The target was a DUF1257 domain-containing protein from Cyanobacteriota.

Target sequence: MSHFSTLRSKITDAELLKASLRDLGFTVETNTEVRGMGCQRVHADIVAVLDGSYDIGWVHNEDGTYSIVADLWGVARKHNLAELMTSVNQKYAVQQTLSAVAKRPGLQNANIQVKVRG

Starting minibinder sequence: QKKEINLIIIPPKGNVAIYFFYSKSKKDKSKFVLAALYYLTKKGKKLPSKYIDLSNKSFDQVLDLFEKLAKQ

Backbone model:
Amino acid sequence: MSHFSTLRSKITDAELLKASLRDLGFTVETNTEVRGMGCQRVHADIVAVLDGSYDIGWVHNEDGTYSIVADLWGVARKHNLAELMTSVNQKYAVQQTLSAVAKRPGLQNANIQVKVRG
Amino acid sequence: QKKEINLIIIPPKGNVAIYFFYSKSKKDKSKFVLAALYYLTKKGKKLPSKYIDLSNKSFDQVLDLFEKLAKQ
Repeated sequence: MSHFSTLRSKITDAELLKASLRDLGFTVETNTEVRGMGCQRVHADIVAVLDGSYDIGWVHNEDGTYSIVADLWGVARKHNLAELMTSVNQKYAVQQTLSAVAKRPGLQNANIQVKVRG
Repeated sequence: QKKEINLIIIPPKGNVAIYFFYSKSKKDKSKFVLAALYYLTKKGKKLPSKYIDLSNKSFDQVLDLFEKLAKQ
């Protein structure tokens, strides 16, 4: 038994998830281990590398969604996981829209502007 | 500490633009928070009082309508 926890998510698209994580500034790895406290490791399909020797992983479920796997105690030492996940979800939603627009023939040449408001 | 992202899509022809609004939220949101389609002037500025609120529509419904209107 380890300190790793699993959280459900509605994310289904691996490429959009990876794009979202990279846009947030994370190093992204695939099919590798999530670092936990001490020598604890678990496998994940997508891994966001964090500072301080901990990672966040995404594991593909049979229903097509991704679950989040992380050592919550280790991650919490330097990060707010809840806020990080809200940022990931925001970026993922934008990426879904961009992907959907790119697939529509009527919108192929549309001007697309992305504006960030604080 | 950025809280909101606006995605604005303007087709090469037609007089409409669509605005998607994405807020940072603790809820698990996987689509836009607000969506509105604005009619544009000949100079490409939105007409603030002439819009269609699409926030209660599904993602596909919003894009289907936008694509149809962008062809006119």

All structures and binding outcomes described here were computed, and none was measured.

## L7H and P12V

Binder L7, in the first strand, lay against target T97 and L98, while P12, in the following loop, touched target N109 and A110. The variant was predicted to bind far more weakly than the starting design, which was retained. It could not be placed reliably on the target. A polar histidine may have suited the greasy site poorly, though losing proline's rigidity could also have mattered.

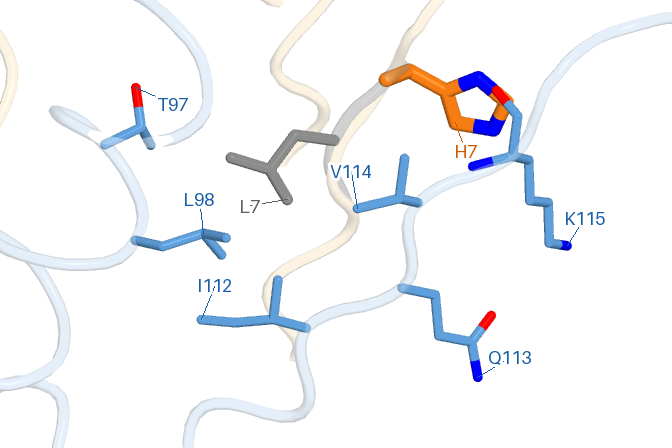
L7H near target T97, L98 and V114, with the old side chain gray, the new one orange and target residues blue. Throughout, dashed lines are the polar contacts of just the one model drawn; the description keeps to bonds found in a majority of the models.

## E4N and I5A

In the same strand, binder E4 paired its backbone with target R117, and I5 rested against target Q90, K91 and V94. This pair came out behind in the prediction and was dropped. Neither new residue held a steady contact, and binder K3 and K24 also lost interactions. Alanine was probably too small to fill the isoleucine's place, loosening this end of the strand.

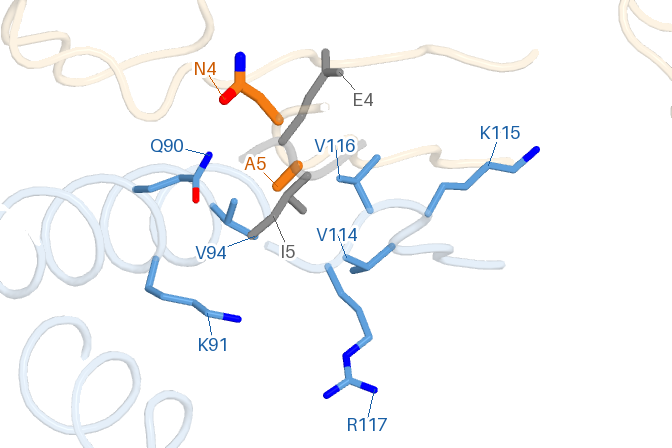
I5A and E4N beside target Q90, K91, V94 and R117.

## L7S and I10E

These edits replaced binder L7, the partner of target T97 and L98, and I10, whose backbone bonded to target N111. The predicted effect was strongly negative, so the starting design stayed. No dependable bound arrangement emerged. Serine would have removed most of the nonpolar surface at position 7, although the added glutamate could have shared the blame.

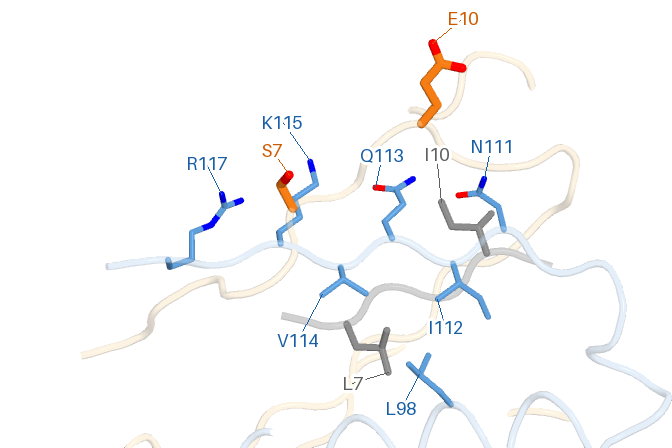
L7S and I10E, overlaid on the earlier design's pose, with target L98, N111 and V114.

## Q1R and L7Q

Binder Q1 had no lasting contact with the target, whereas L7 sat against target T97 and L98. The variant fell far behind in the prediction and was discarded. Its position on the target was uncertain. With Q1 outside the interface, the likelier cause was a polar amide where leucine had been, echoing the histidine and serine variants.

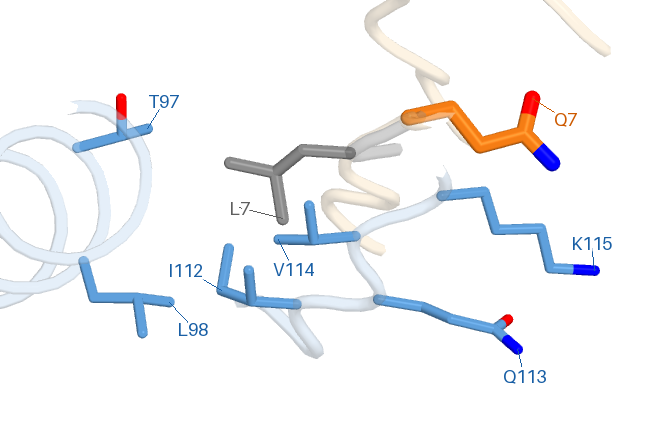
L7Q among target T97, L98, I112 and V114.

## I10V and Y22F

Binder I10 paired with target N111. Y22, in the second strand, lay over target A93 and V94 and hydrogen-bonded to T97, while its backbone bonded to target Q90. Predicted binding was essentially unchanged, and neither edit was adopted. Both backbone links survived, and F22 covered target A93, V94 and T97. The tyrosine hydroxyl therefore seemed dispensable as long as the ring remained.

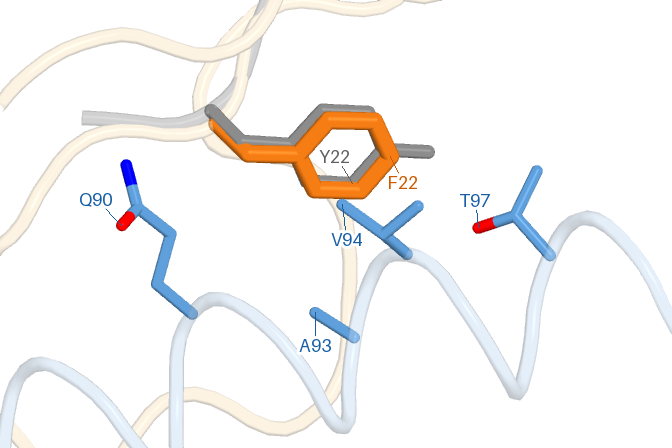
Y22F with target Q90, A93, V94 and T97.

## S30D and F59L

Binder loop residue S30 only grazed target A93 and Q96, and F59, in the first helix, leaned on target T97 and A100. The variant was predicted to bind more weakly and was set aside. D30 met target N89 and L59 kept the phenylalanine's partners, but binder K3 lost its bond to target Q90 and I5 slipped off target V94. These shifts did not reveal which edit was responsible.

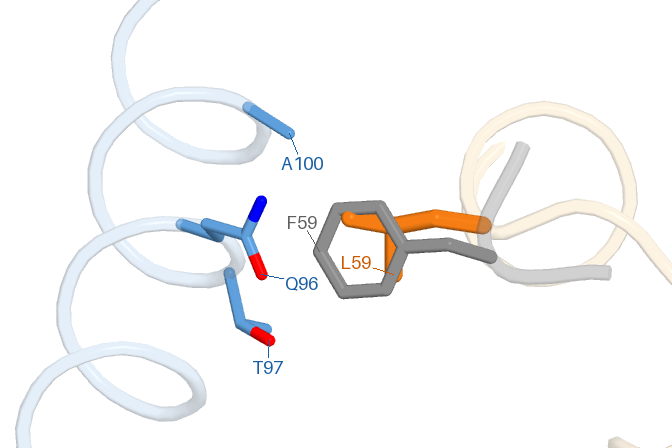
F59L beside target Q96, T97 and A100.

## I8T and K26M

Binder I8 paired its backbone with target Q113 and touched K115, while K26, in a loop, brushed target T86. The predicted effect was positive, and this became the best design so far. T8 kept the backbone pairing, and M26 lay along target N89 and Q90, bonding to N89 through its backbone. Binder K3 gained contacts with target V116 through G118, although K24 lost its salt bridge to target E83. Methionine's uncharged chain may have seated the loop better, but neither edit was tested alone.

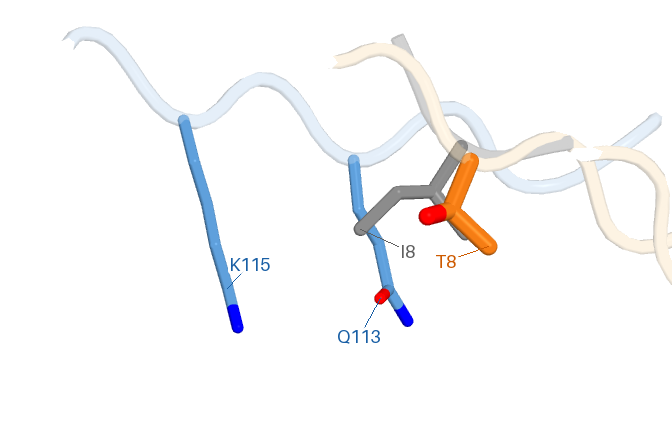
I8T next to target Q113 and K115.

## I9R and S30A

Binder strand residue I9 nestled against target V101 and I112, whereas S30 had only a slight hold on target A93 and Q96. Much weaker binding was predicted, and the edits were rejected. The model found no convincing placement. A long, charged arginine between nonpolar side chains was the more plausible cause.

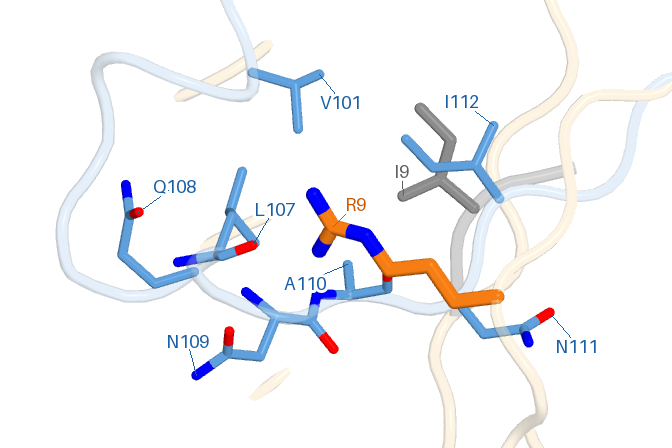
I9R, overlaid on the earlier design's pose, with target V101, L107 and I112.

## I5D and N6Y

Binder I5 touched target Q90 and V94, and N6 paired its backbone with target K115. The variant came out far behind in the prediction and was not kept. D5 formed a salt bridge with target K91 and Y6 reached target R117, but binder K3 lost its contacts with target V116 through G118. The new interactions apparently could not repay those losses and the removal of nonpolar cover from target V94.

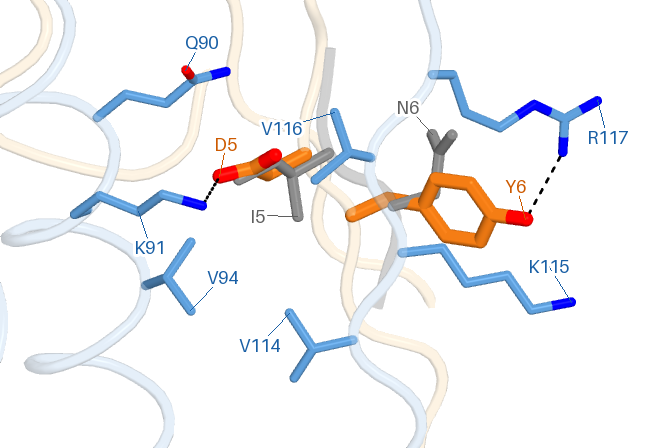
I5D and N6Y with target K91, V94, K115 and R117.

## L7V and D28E

In the best design so far, binder L7 contacted target V94, T97, L98 and V114, and loop residue D28 touched target K10. The prediction came out about level, so the design stayed as it was. V7 retained only target V114, while E28 bonded to the backbone of target K10 and reached N89. Unless the glutamate masked a cost, nonpolar character seemed to matter more at position 7 than leucine's full size.

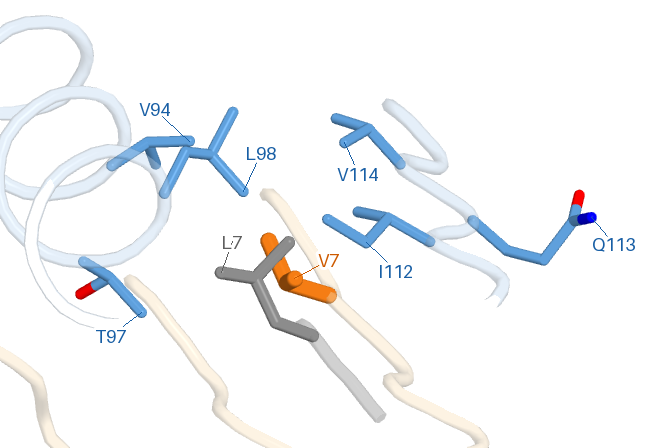
L7V among target V94, T97, L98 and V114.

## K29I

Binder loop residue K29 made only glancing contact with target N89. The predicted effect of isoleucine was negative, and lysine stayed. I29 rested against target N89 and Y92, and binder K24 regained its salt bridge, but K3 lost target V116 through G118. A local gain may have come at the cost of fit elsewhere.

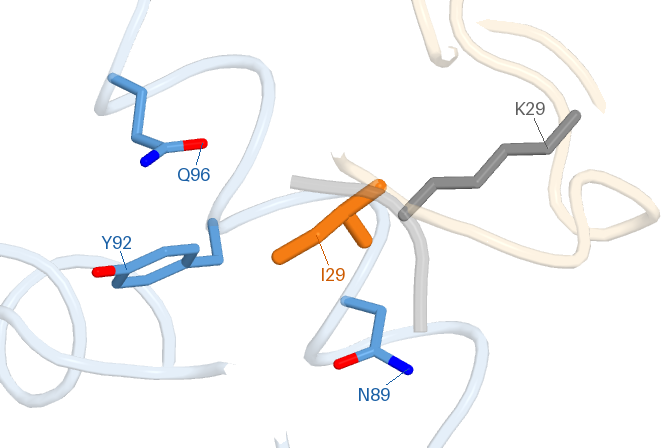
K29I near target N89, Y92 and Q96.

## K31M

Binder K31, in the same loop, skimmed target A93 and Q96. Methionine left predicted binding much the same and was not carried forward. M31 settled against target Q96 and binder K24 engaged target S87, while binder K3 and S23 lost contacts. The gains and losses plausibly cancelled.

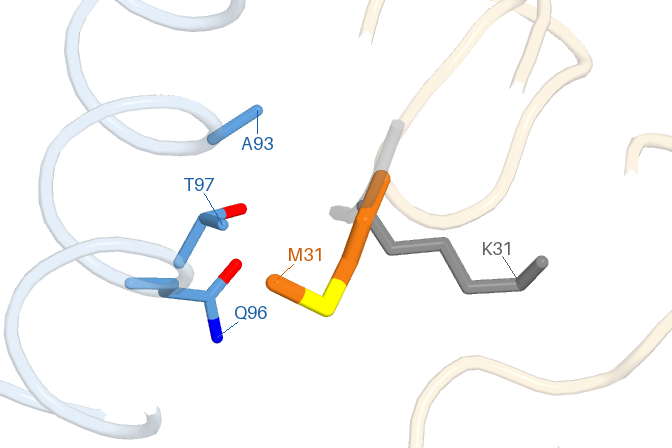
K31M beside target A93, Q96 and T97.

## E4N and D28S

Binder E4 paired its backbone with target R117, and D28 touched target K10. This variant was predicted to bind more tightly and became the best design so far. N4 preserved the pairing, S28 only brushed target K10 and N89, and binder I9 lost touch with target I112, so the contacts did not explain the gain. The result did suggest that I5A had caused the earlier setback involving E4N, although the surrounding sequence differed.

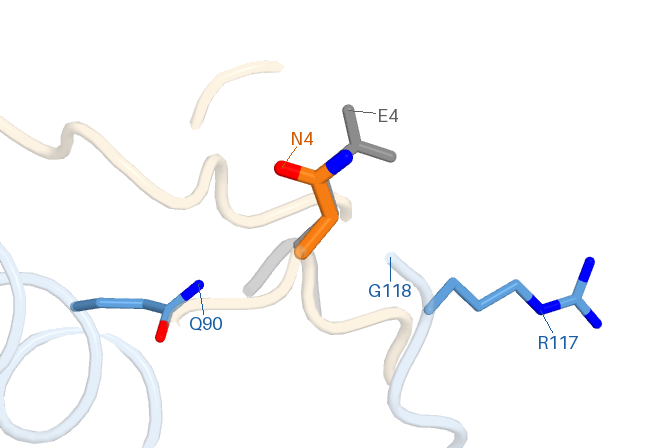
E4N with target Q90, R117 and G118.

## K29P

Binder K29 now lay just within reach of target K10. With proline there, the variant came out ahead in the prediction and took over as the best design so far. P29 fitted against target K10, I11, N89 and Y92. Binder K27 gained a backbone bond to target N89, I9 recovered target I112, and F59 reached target Q96. Since isoleucine had also touched N89 and Y92 without benefit, proline's compact ring and restraint of the loop probably mattered more than greasiness.

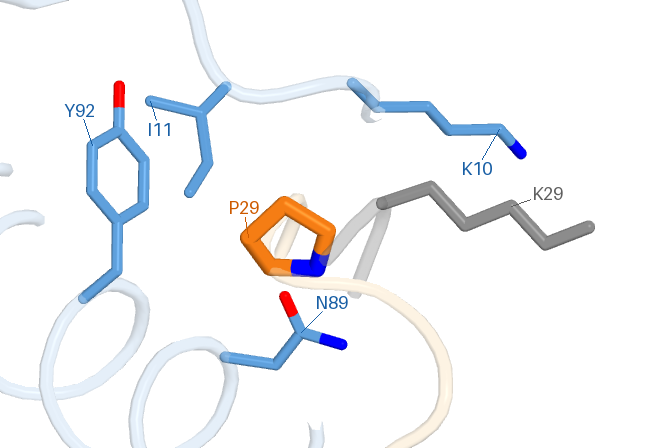
K29P with target K10, I11, N89 and Y92, the earlier binder overlaid on the variant's pose.

## I5L and P12F

Binder I5 lay against target Q90, K91 and V94, and P12 touched target N109. The predicted effect was sharply negative, and both edits were dropped. No reliable complex was obtained. Leucine favors strands less than isoleucine does, and phenylalanine replaced a small, rigid residue with a bulky one, so either could have upset the fit.

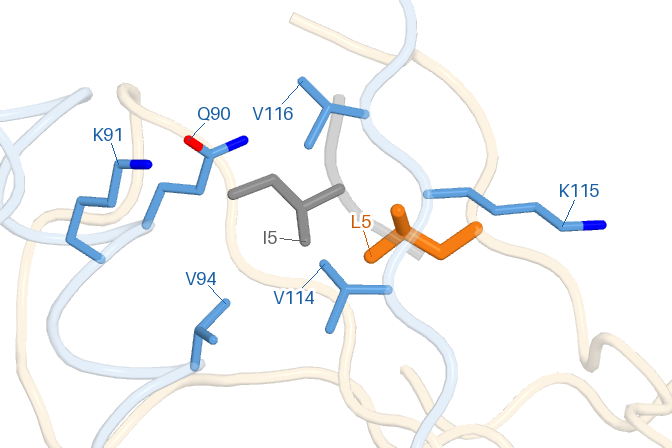
I5L, overlaid on the earlier design's pose, with target Q90, K91 and V94.

## Y22E and L63W

Binder Y22 covered target A93 and V94 and bonded to Q90 and T97, while helix residue L63 touched target R104. The variant was predicted to bind far more weakly and was abandoned. E22 contacted only target Q90, W63 added target L107, and binder L7 lost target L98. Given the tolerance for phenylalanine at 22, losing the ring was a likely cause, though tryptophan's bulk may have contributed.

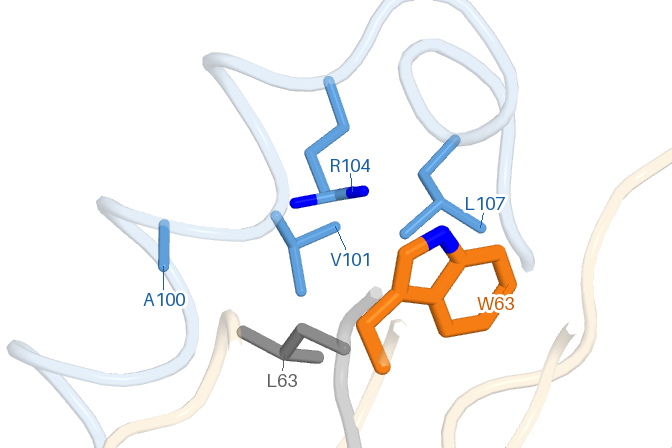
L63W near target A100, V101, R104 and L107.

## K3S and I9Q

Binder K3 bonded through its backbone to target Q90 and lay along V116 through G118, while I9 contacted target V101 and I112. These edits finished well behind in the prediction, by a large margin, and were not kept. The binder had no trustworthy placement. As with arginine, a polar group at position 9 probably suited its neighbors poorly, and serine would also have lacked lysine's reach.

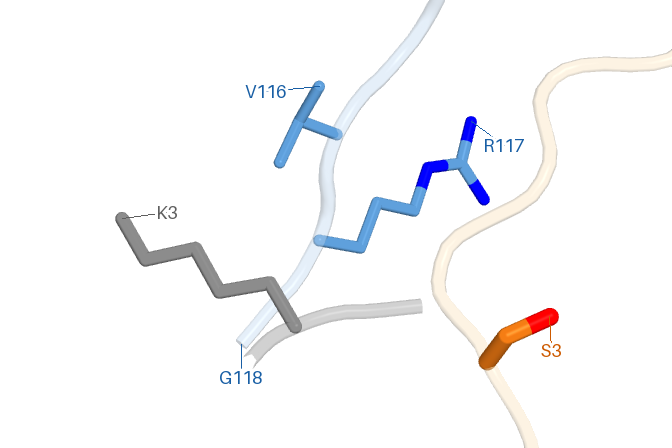
K3S, overlaid on the earlier design's pose, with target V116, R117 and G118.

## I10T and F59L

Binder I10 paired with target N111, and F59 touched target Q96, T97 and A100. Predicted binding hardly moved, and the best design so far stood. Both replacements kept those contacts. Position 10 appeared to work mainly through its backbone, and the tolerance for L59 pointed tentatively to S30D as the earlier liability.

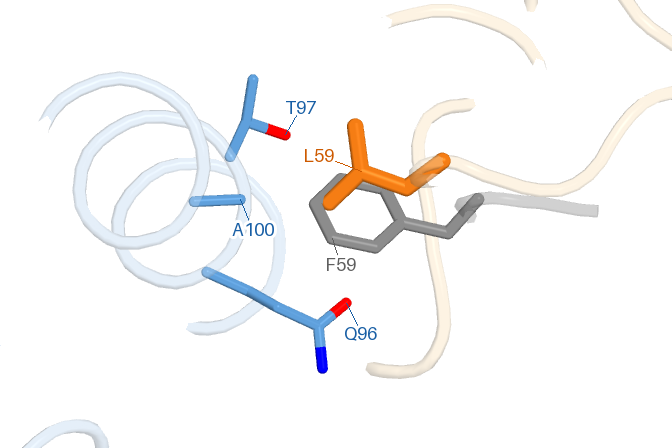
F59L against target Q96, T97 and A100.

## The final design

The best design overall carried E4N, I8T, K26M, D28S and K29P. It was predicted to bind far more tightly than the starting design, with a confidently modelled interface.

Final sequence: QKKNINLTIIPPKGNVAIYFFYSKSMKSPSKFVLAALYYLTKKGKKLPSKYIDLSNKSFDQVLDLFEKLAKQ

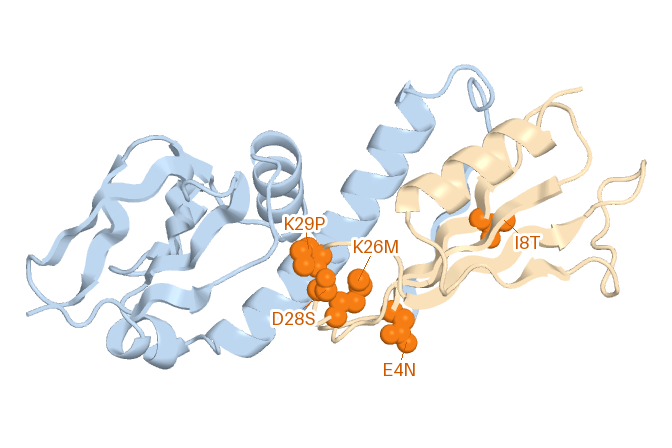
The final complex, with the target pale blue, the binder pale orange and side chains that differ from the start as orange spheres.

The predictions favored a binder strand whose positions 4, 6, 8 and 10 paired their backbones with target R117, K115, Q113 and N111. Side chains there had some freedom, with asparagine accepted at 4, threonine at 8, and valine or threonine at 10. The intervening positions faced a largely nonpolar groove and favored isoleucine at 5 and 9 and leucine or valine at 7.

Beside the strand, the predictions favored an aromatic ring at binder position 22 over target A93 and V94, and phenylalanine or leucine at 59. In the loop, proline at 29 was the one gain traced to a single edit, while methionine at 26 and serine at 28 arrived in favorable pairs. Binder D64 and E67 formed salt bridges with target R104, but were never varied.

The changes to avoid were polar or charged side chains at binder positions 5, 7 and 9, alanine at 5, isoleucine at 29, loss of the ring at 22 and replacement of P12. Most of these warnings rested on paired edits, so the individual blame remained an inference.